Client: The target is the GIY-YIG domain of UvrABC system protein C from Helicobacter hepaticus.

Target sequence: TQSGIYQFFDNEDTLLYVGKAKNLKNRIKSYLSIENKHIVPKNNLSPRIALMVSQITRIHTLLTNNEQDALILENSLIKSLKPKYNI

Starting antibody Fv: VH: QVQLVQSGAEVKKPGASVKVSCKASGYTFTDHLIHWVRQAPGQGLEWMGRINPDNGRTKYAPRLQDRVTMTRDTSTSTVYMELSSLRSEDTAVYYCARDQGKSQTLDYWGQGTTVTVSS VL: DVVMTQSPLSLPVTLGQPASISCKSSQSLEGILGYYYLNWFQQRPGQSPRRLIYELDDRASGVPDRFSGSGSGTDFTLKISRVEAEDVGVYYCMQYYGAPKTFGQGTRLEIK

Consultant: Every structure and every change in binding discussed here is predicted rather than measured.

Client: Numbering each chain sequentially, with H: for heavy and L: for light, how does a candidate with H:Q104S and L:I32E fare?

Consultant: It ranks worse than the start. H:Gln104 in CDR-H3 hydrogen-bonds to target Thr57, and L:Ile32 in CDR-L1 rests against target Lys25, Ile28 and Thr61. The candidate has no reliable pose, but serine may be too short, and glutamate may suit that partly nonpolar patch poorly.

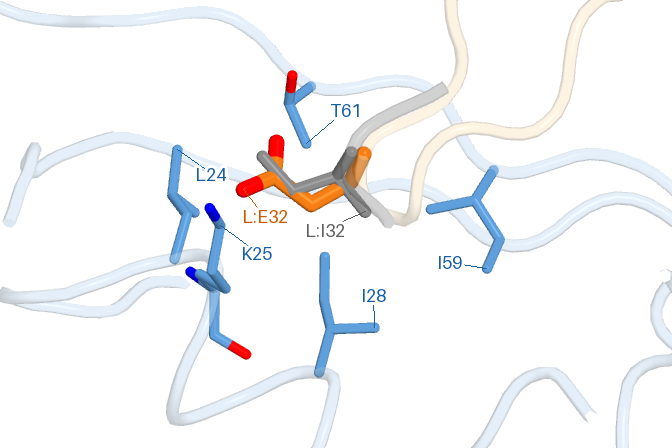
L:I32E with target Lys25, Ile28 and Thr61, showing the old side chain in gray, the new in orange and the target residues in blue. Throughout, dashed lines are the polar contacts of just the one model drawn; a bond that most other predictions lack is treated as absent in the text.

Client: What about H:G101P, L:Y37R and L:E55L?

Consultant: They score about level with the start, which stays. L:Tyr37 in CDR-L1 lies against target Arg58 and hydrogen-bonds to the target Ile59 backbone. Arginine bonds to the target Thr57 backbone instead, while bringing like charge near Arg58. Leucine at L:55 in CDR-L2 preserves the main-chain bond to target Lys37, and H:Pro101 only grazes the target.

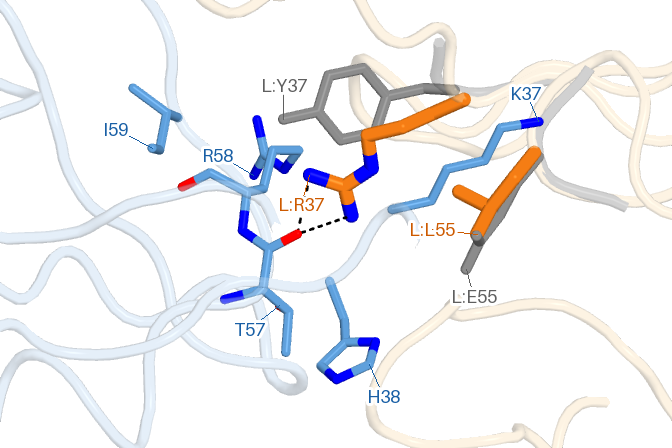
L:Y37R and L:E55L with target Lys37, Thr57, Arg58 and Ile59.

Client: And H:K59S with L:Y37W?

Consultant: The calculation disfavors that pair and cannot place it with confidence. H:Lys59 in CDR-H2 sits against target Asp13, so serine removes a positive charge beside an acid. Tryptophan lacks the hydroxyl that L:Tyr37 can offer the target backbone. Either loss could matter.

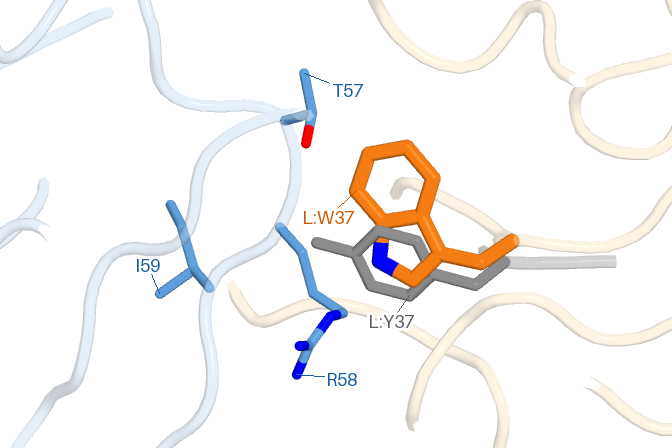
L:Y37W beside target Thr57, Arg58 and Ile59.

Client: How do L:I32L and L:K101H do?

Consultant: They score below the start, with no dependable pose. L:Lys101 in CDR-L3 has no steady target contact to lose. Leucine keeps L:32 nonpolar but moves the branch point, which might spoil the fit against target Ile28 and Thr61, though the two swaps cannot be separated.

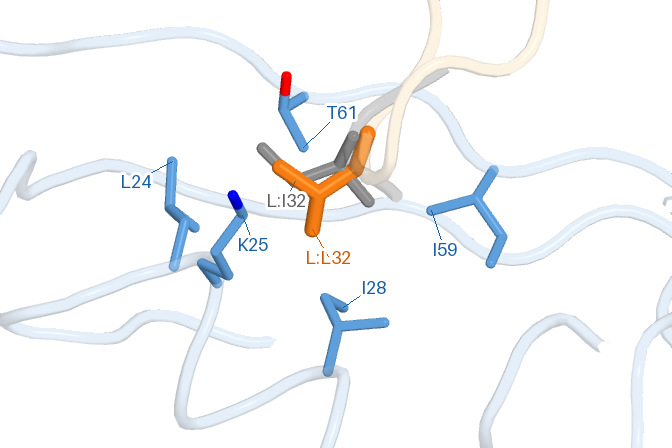
L:I32L among target Lys25, Ile28 and Thr61.

Client: What happens with L:Y37T and L:D57E?

Consultant: They are expected to reduce affinity. The new contacts are uncertain, but threonine probably cannot span the distance that L:Tyr37 covers to target Arg58 and Ile59. L:Asp57 in CDR-L2 forms a salt bridge with target Lys37, and glutamate keeps the charge while changing its reach.

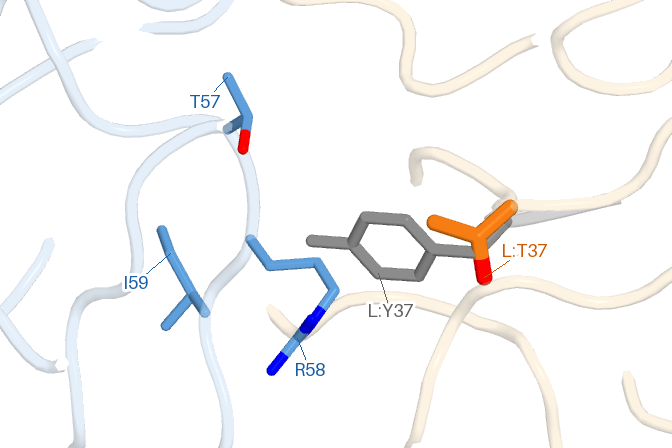
L:Y37T with target Thr57, Arg58 and Ile59.

Client: Suppose the swaps are L:L33D and L:Y35V.

Consultant: That candidate ranks far worse and has no trustworthy pose. In CDR-L1, L:Leu33 nestles among target Lys25, Ile28, Lys29 and Ile34, while L:Tyr35 leans on target Lys37. Isoleucines and lysine stems make a greasy surface where burying aspartate is probably costly, and valine gives up the broad ring of tyrosine.

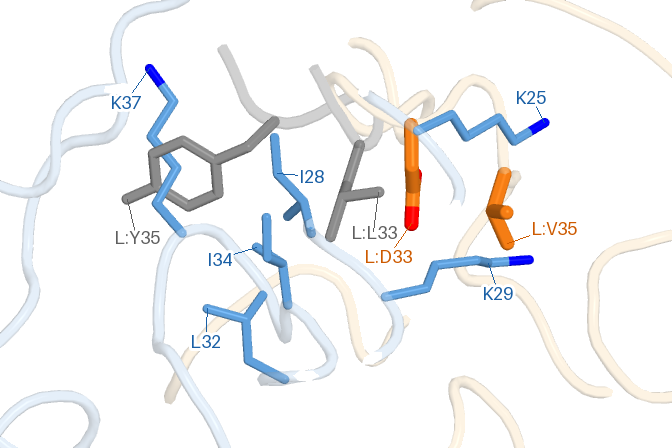
L:L33D and L:Y35V with target Ile28, Lys29, Ile34 and Lys37.

Client: How about H:L33Y with L:E55Y?

Consultant: It scores below the start. H:Leu33 in CDR-H1 touches target Glu12, and L:Glu55 lies against target Lys37. Two larger rings may crowd those sites, and an acid near the lysine disappears, but the candidate's placement is too uncertain to tell.

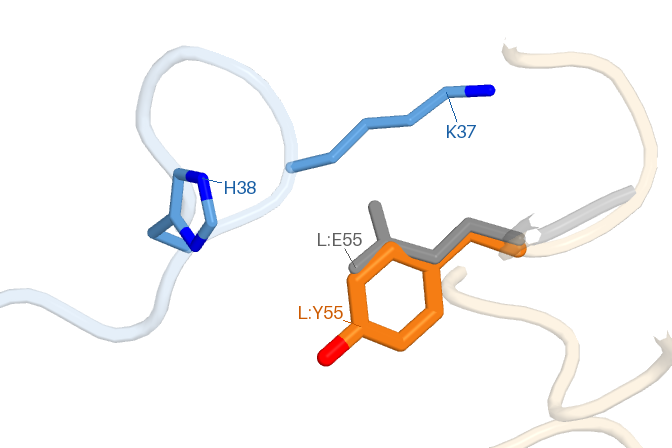
L:E55Y laid onto the earlier design's pose, beside target Lys37 and His38.

Client: What do L:G31N and L:D58S give?

Consultant: This candidate ranks far better and becomes the running best. In CDR-L2, L:Ser58 hydrogen-bonds to target Lys37 where aspartate made a salt bridge. In CDR-L1, L:Asn31 brushes target Ile34 and Ile59, whereas glycine had no steady contact. Nearby, L:Ile32 trades target Ile28 for Leu24, and L:Tyr35 gains target Ile34. The loop may seat better, though these modest changes do not fully explain so large a gain.

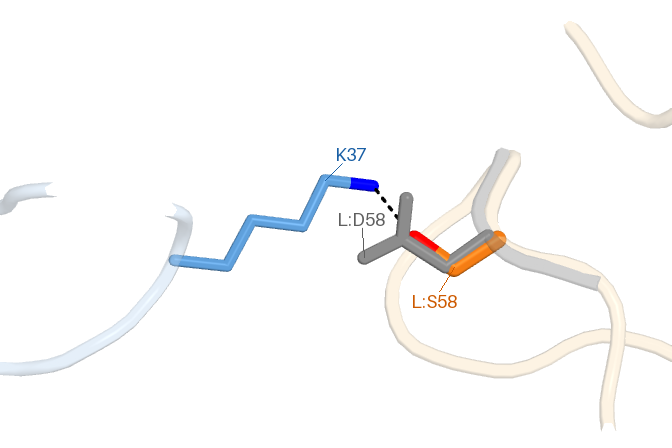
L:D58S beside target Lys37.

Client: With those carried forward, what about H:R57G, L:E55R and L:S58N?

Consultant: The calculation strongly disfavors them and finds no reliable pose. H:Arg57 in CDR-H2 only skims target Glu12 in the running best, while L:Glu55 and L:Ser58 both hydrogen-bond to target Lys37. Arginine at L:55 may repel that lysine, and asparagine may not reproduce serine's bonding geometry.

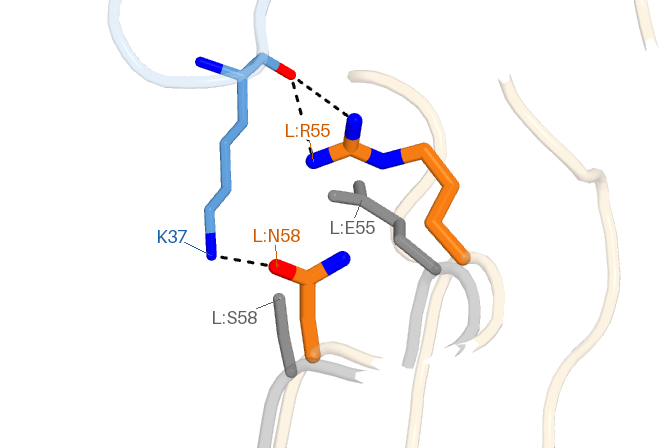
L:E55R and L:S58N around target Lys37.

Client: And H:K59H together with L:E55W?

Consultant: They rank worse than the running best. H:His59 adds a hydrogen bond to target Asp13, and L:Trp55 spreads over target Ile34, Lys37 and His38. However, the main-chain bond from L:55 to Lys37 goes, and that loss may outweigh the added contact.

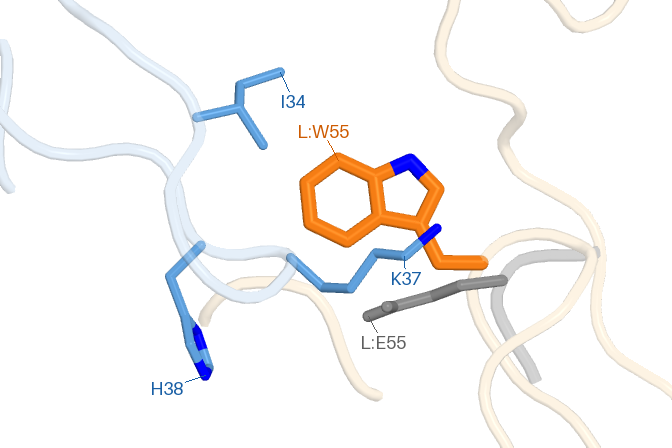
L:E55W with target Ile34, Lys37 and His38.

Client: Where do H:L33R, L:Y37R and L:A99G land?

Consultant: Far below the running best, without a convincing pose. H:Leu33 rests on target Asn11 and Glu12, and L:Tyr37 now bonds to the backbone of both target Thr57 and Ile59. Long, charged arginines may disturb these fits, while glycine could loosen CDR-L3. L:Y37R also appears in an earlier level result, so it cannot simply take the blame.

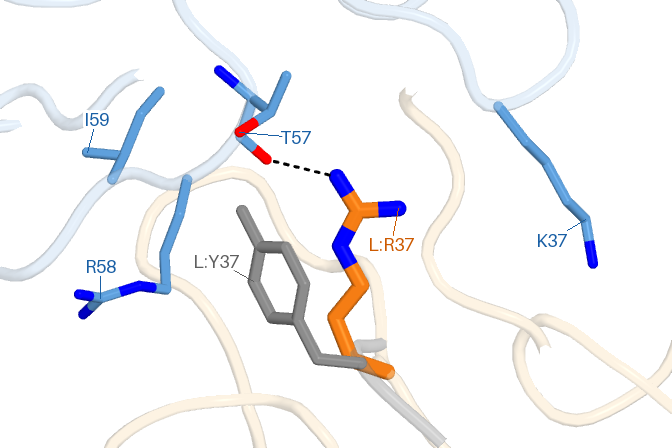
L:Y37R near target Lys37, Thr57, Arg58 and Ile59.

Client: What is the prediction for H:N55V, L:Y37M and L:E55R?

Consultant: They are expected to reduce affinity sharply. H:Asn55 in CDR-H2 hardly reaches target Glu12. Methionine cannot replace the hydrogen bonds of L:Tyr37, and L:Arg55 again puts positive charge by target Lys37. With no settled pose, those reasons remain inferences.

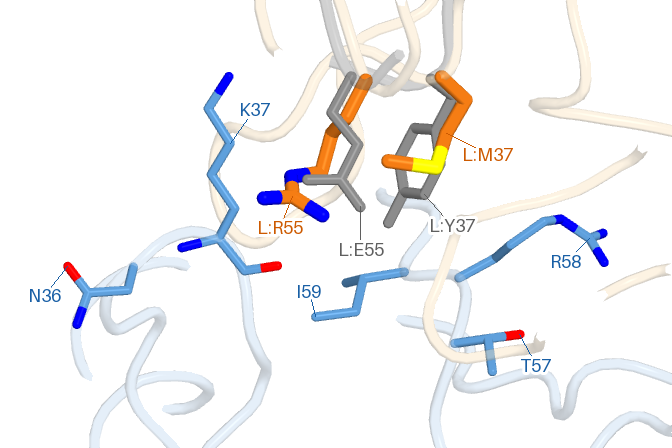
L:Y37M and L:E55R laid onto the earlier design's pose, with target Lys37, Thr57, Arg58 and Ile59.

Client: How does H:R50Y with L:E55D compare?

Consultant: It ranks about the same, so the running best stays. In CDR-H2, H:Tyr50 retains arginine's bond to the target Glu12 backbone and adds one to target Asp13, while H:Arg57 gains a salt bridge with Glu12. The shorter L:Asp55 keeps its main-chain bond to target Lys37 but no longer rests against it. The gains and losses may cancel.

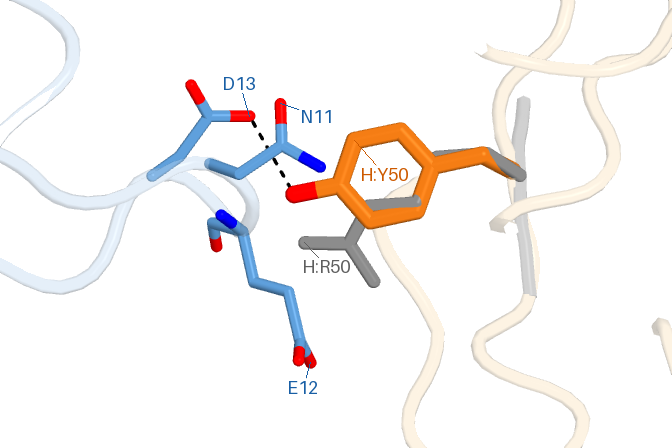
H:R50Y with target Asn11, Glu12 and Asp13.

Client: What about H:T105P and L:G98A?

Consultant: The calculation favors them, and both are carried forward. H:105 in CDR-H3 has no steady target contact before or after, and L:Ala98 in CDR-L3 gains only a light touch on target Arg58. Elsewhere, L:Glu55 acquires a salt bridge with target Lys37. Both swaps restrict backbone freedom and might steady their loops, but their own contacts explain little.

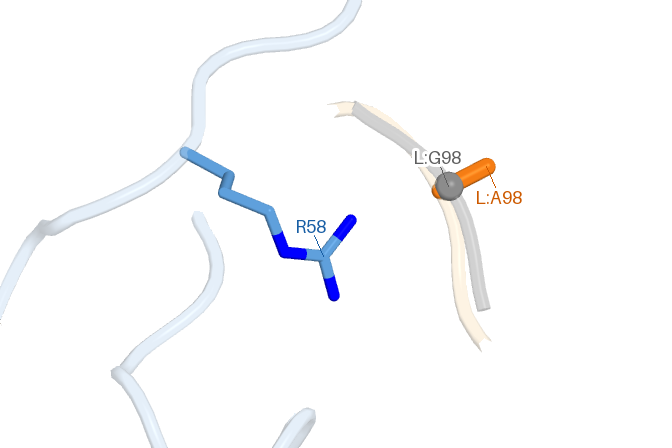
L:G98A beside target Arg58.

Client: And H:D107A, L:Y36T and L:Y97W?

Consultant: That candidate scores above the running best and replaces it. In CDR-L3, L:Trp97 keeps tyrosine's main-chain bonds to target Arg58 and His60, and its larger ring may cover His60 better. Neither H:107 nor L:36 steadily touches the target in either form. Meanwhile, H:Arg50 gains a salt bridge with target Asp13, and L:Asn31 settles against target Ile59. No single swap can be credited.

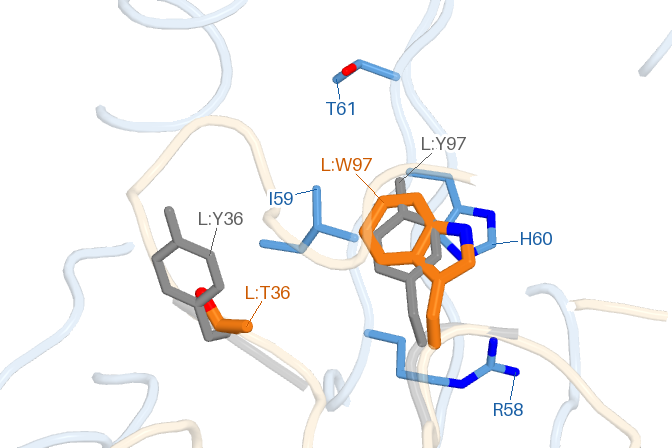
L:Y97W and L:Y36T with target Arg58, Ile59, His60 and Thr61.

Client: How do L:I32Y and L:A99L fare on that background?

Consultant: They rank far worse. L:Tyr32 meets target Leu24, Lys25 and Thr61 just as isoleucine does, and L:Leu99 presses on target Asp13, which alanine only brushes. Yet H:Leu33 loses target Asn11 and Glu12, and H:Lys59 loses Asp13. The added bulk may push that target loop away from the heavy chain.

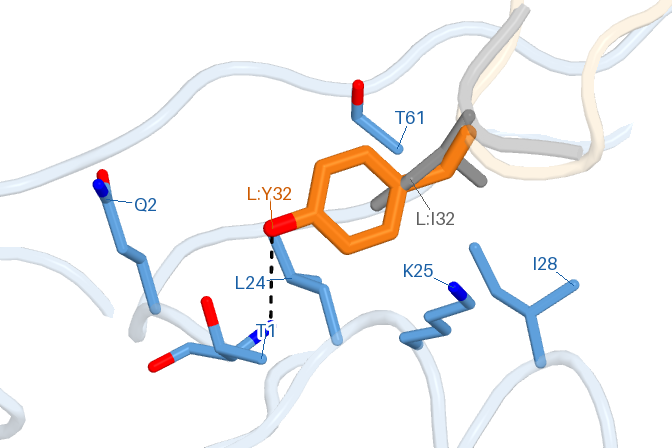
L:I32Y among target Leu24, Lys25, Ile28 and Thr61.

Client: What comes of H:L33I, L:I32N and L:Y37R?

Consultant: A large drop in affinity is expected, and the pose is unresolved. Asparagine puts a polar amide where L:Ile32 meets target Leu24, arginine replaces the ring lying on target Arg58, and H:Ile33 changes the shape facing target Asn11 and Glu12. Any of these could contribute.

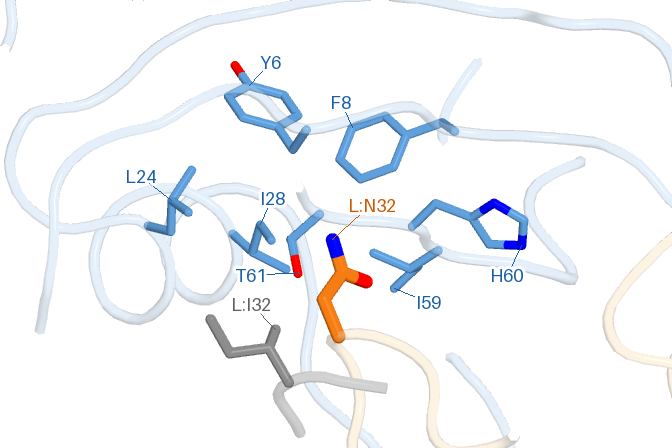
L:I32N laid onto the earlier design's pose, with target Leu24, Ile28, Ile59 and Thr61.

Client: And H:R50H, L:L33Y and L:A98Y?

Consultant: They are strongly disfavored by the calculation. H:His50 still touches target Glu12 but loses the bond to its backbone and the salt bridge with target Asp13. L:Tyr33 keeps target Ile28 and Ile34 and bonds to the Lys29 backbone, but leaves Lys25. L:Glu55 also loses its hydrogen bond and salt bridge to target Lys37. New contacts, including L:Tyr98 on target His60 and L:Lys101 with Asp13, apparently fail to compensate.

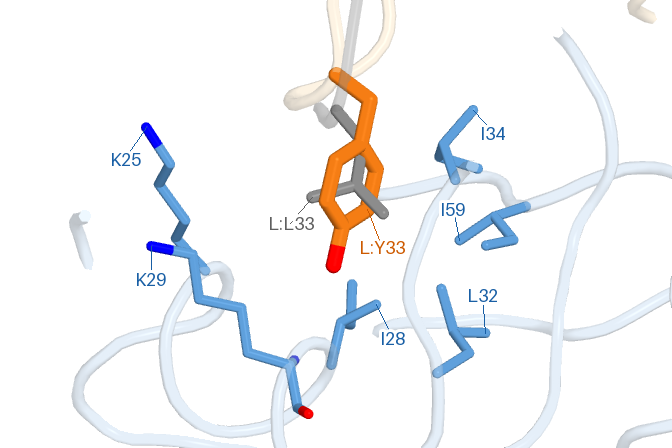
L:L33Y with target Lys25, Ile28, Lys29 and Ile34.

Client: Which design is best overall?

Consultant: The one carrying H:T105P, H:D107A, L:G31N, L:Y36T, L:D58S, L:Y97W and L:G98A. It ranks far better than the start, and its interface is predicted with confidence.

Its sequence: VH: QVQLVQSGAEVKKPGASVKVSCKASGYTFTDHLIHWVRQAPGQGLEWMGRINPDNGRTKYAPRLQDRVTMTRDTSTSTVYMELSSLRSEDTAVYYCARDQGKSQPLAYWGQGTTVTVSS VL: DVVMTQSPLSLPVTLGQPASISCKSSQSLENILGYTYLNWFQQRPGQSPRRLIYELDSRASGVPDRFSGSGSGTDFTLKISRVEAEDVGVYYCMQYWAAPKTFGQGTRLEIK

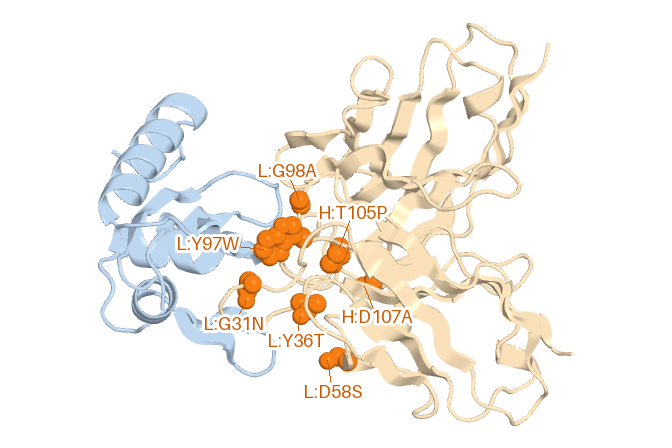
The whole final complex, with the target pale blue, the binder pale orange and side chains that differ from the start as orange spheres.

Client: So what does this target want from a binder?

Consultant: The predictions favor aliphatic side chains at L:Ile32 and L:Leu33, against the patch around target Leu24, Ile28 and Ile34, with L:Asn31 alongside. Along the target strand from Thr57 to His60, they favor aromatics that combine packing with hydrogen bonds involving backbone atoms, as L:Tyr37 and L:Trp97 do.

Around target Lys37, they favor the acids L:Glu55 and L:Asp57 with a small polar L:Ser58. The acidic target loop at Glu12 and Asp13 is best met by donors and positive charges, namely H:Arg50, H:Asn52, H:Arg57 and H:Lys59, with H:Leu33 for packing. Residues that scarcely touch the target, such as H:Pro105 and L:Ala98, may help through loop shape.

The predictions argue against replacing L:Ile32 or either chain's Leu33, against arginine or large rings at L:55, and against extra bulk at L:98 or L:99. No candidate replacing L:Tyr37 ranks better. Because every swap comes with others, each of these preferences is an inference from combinations.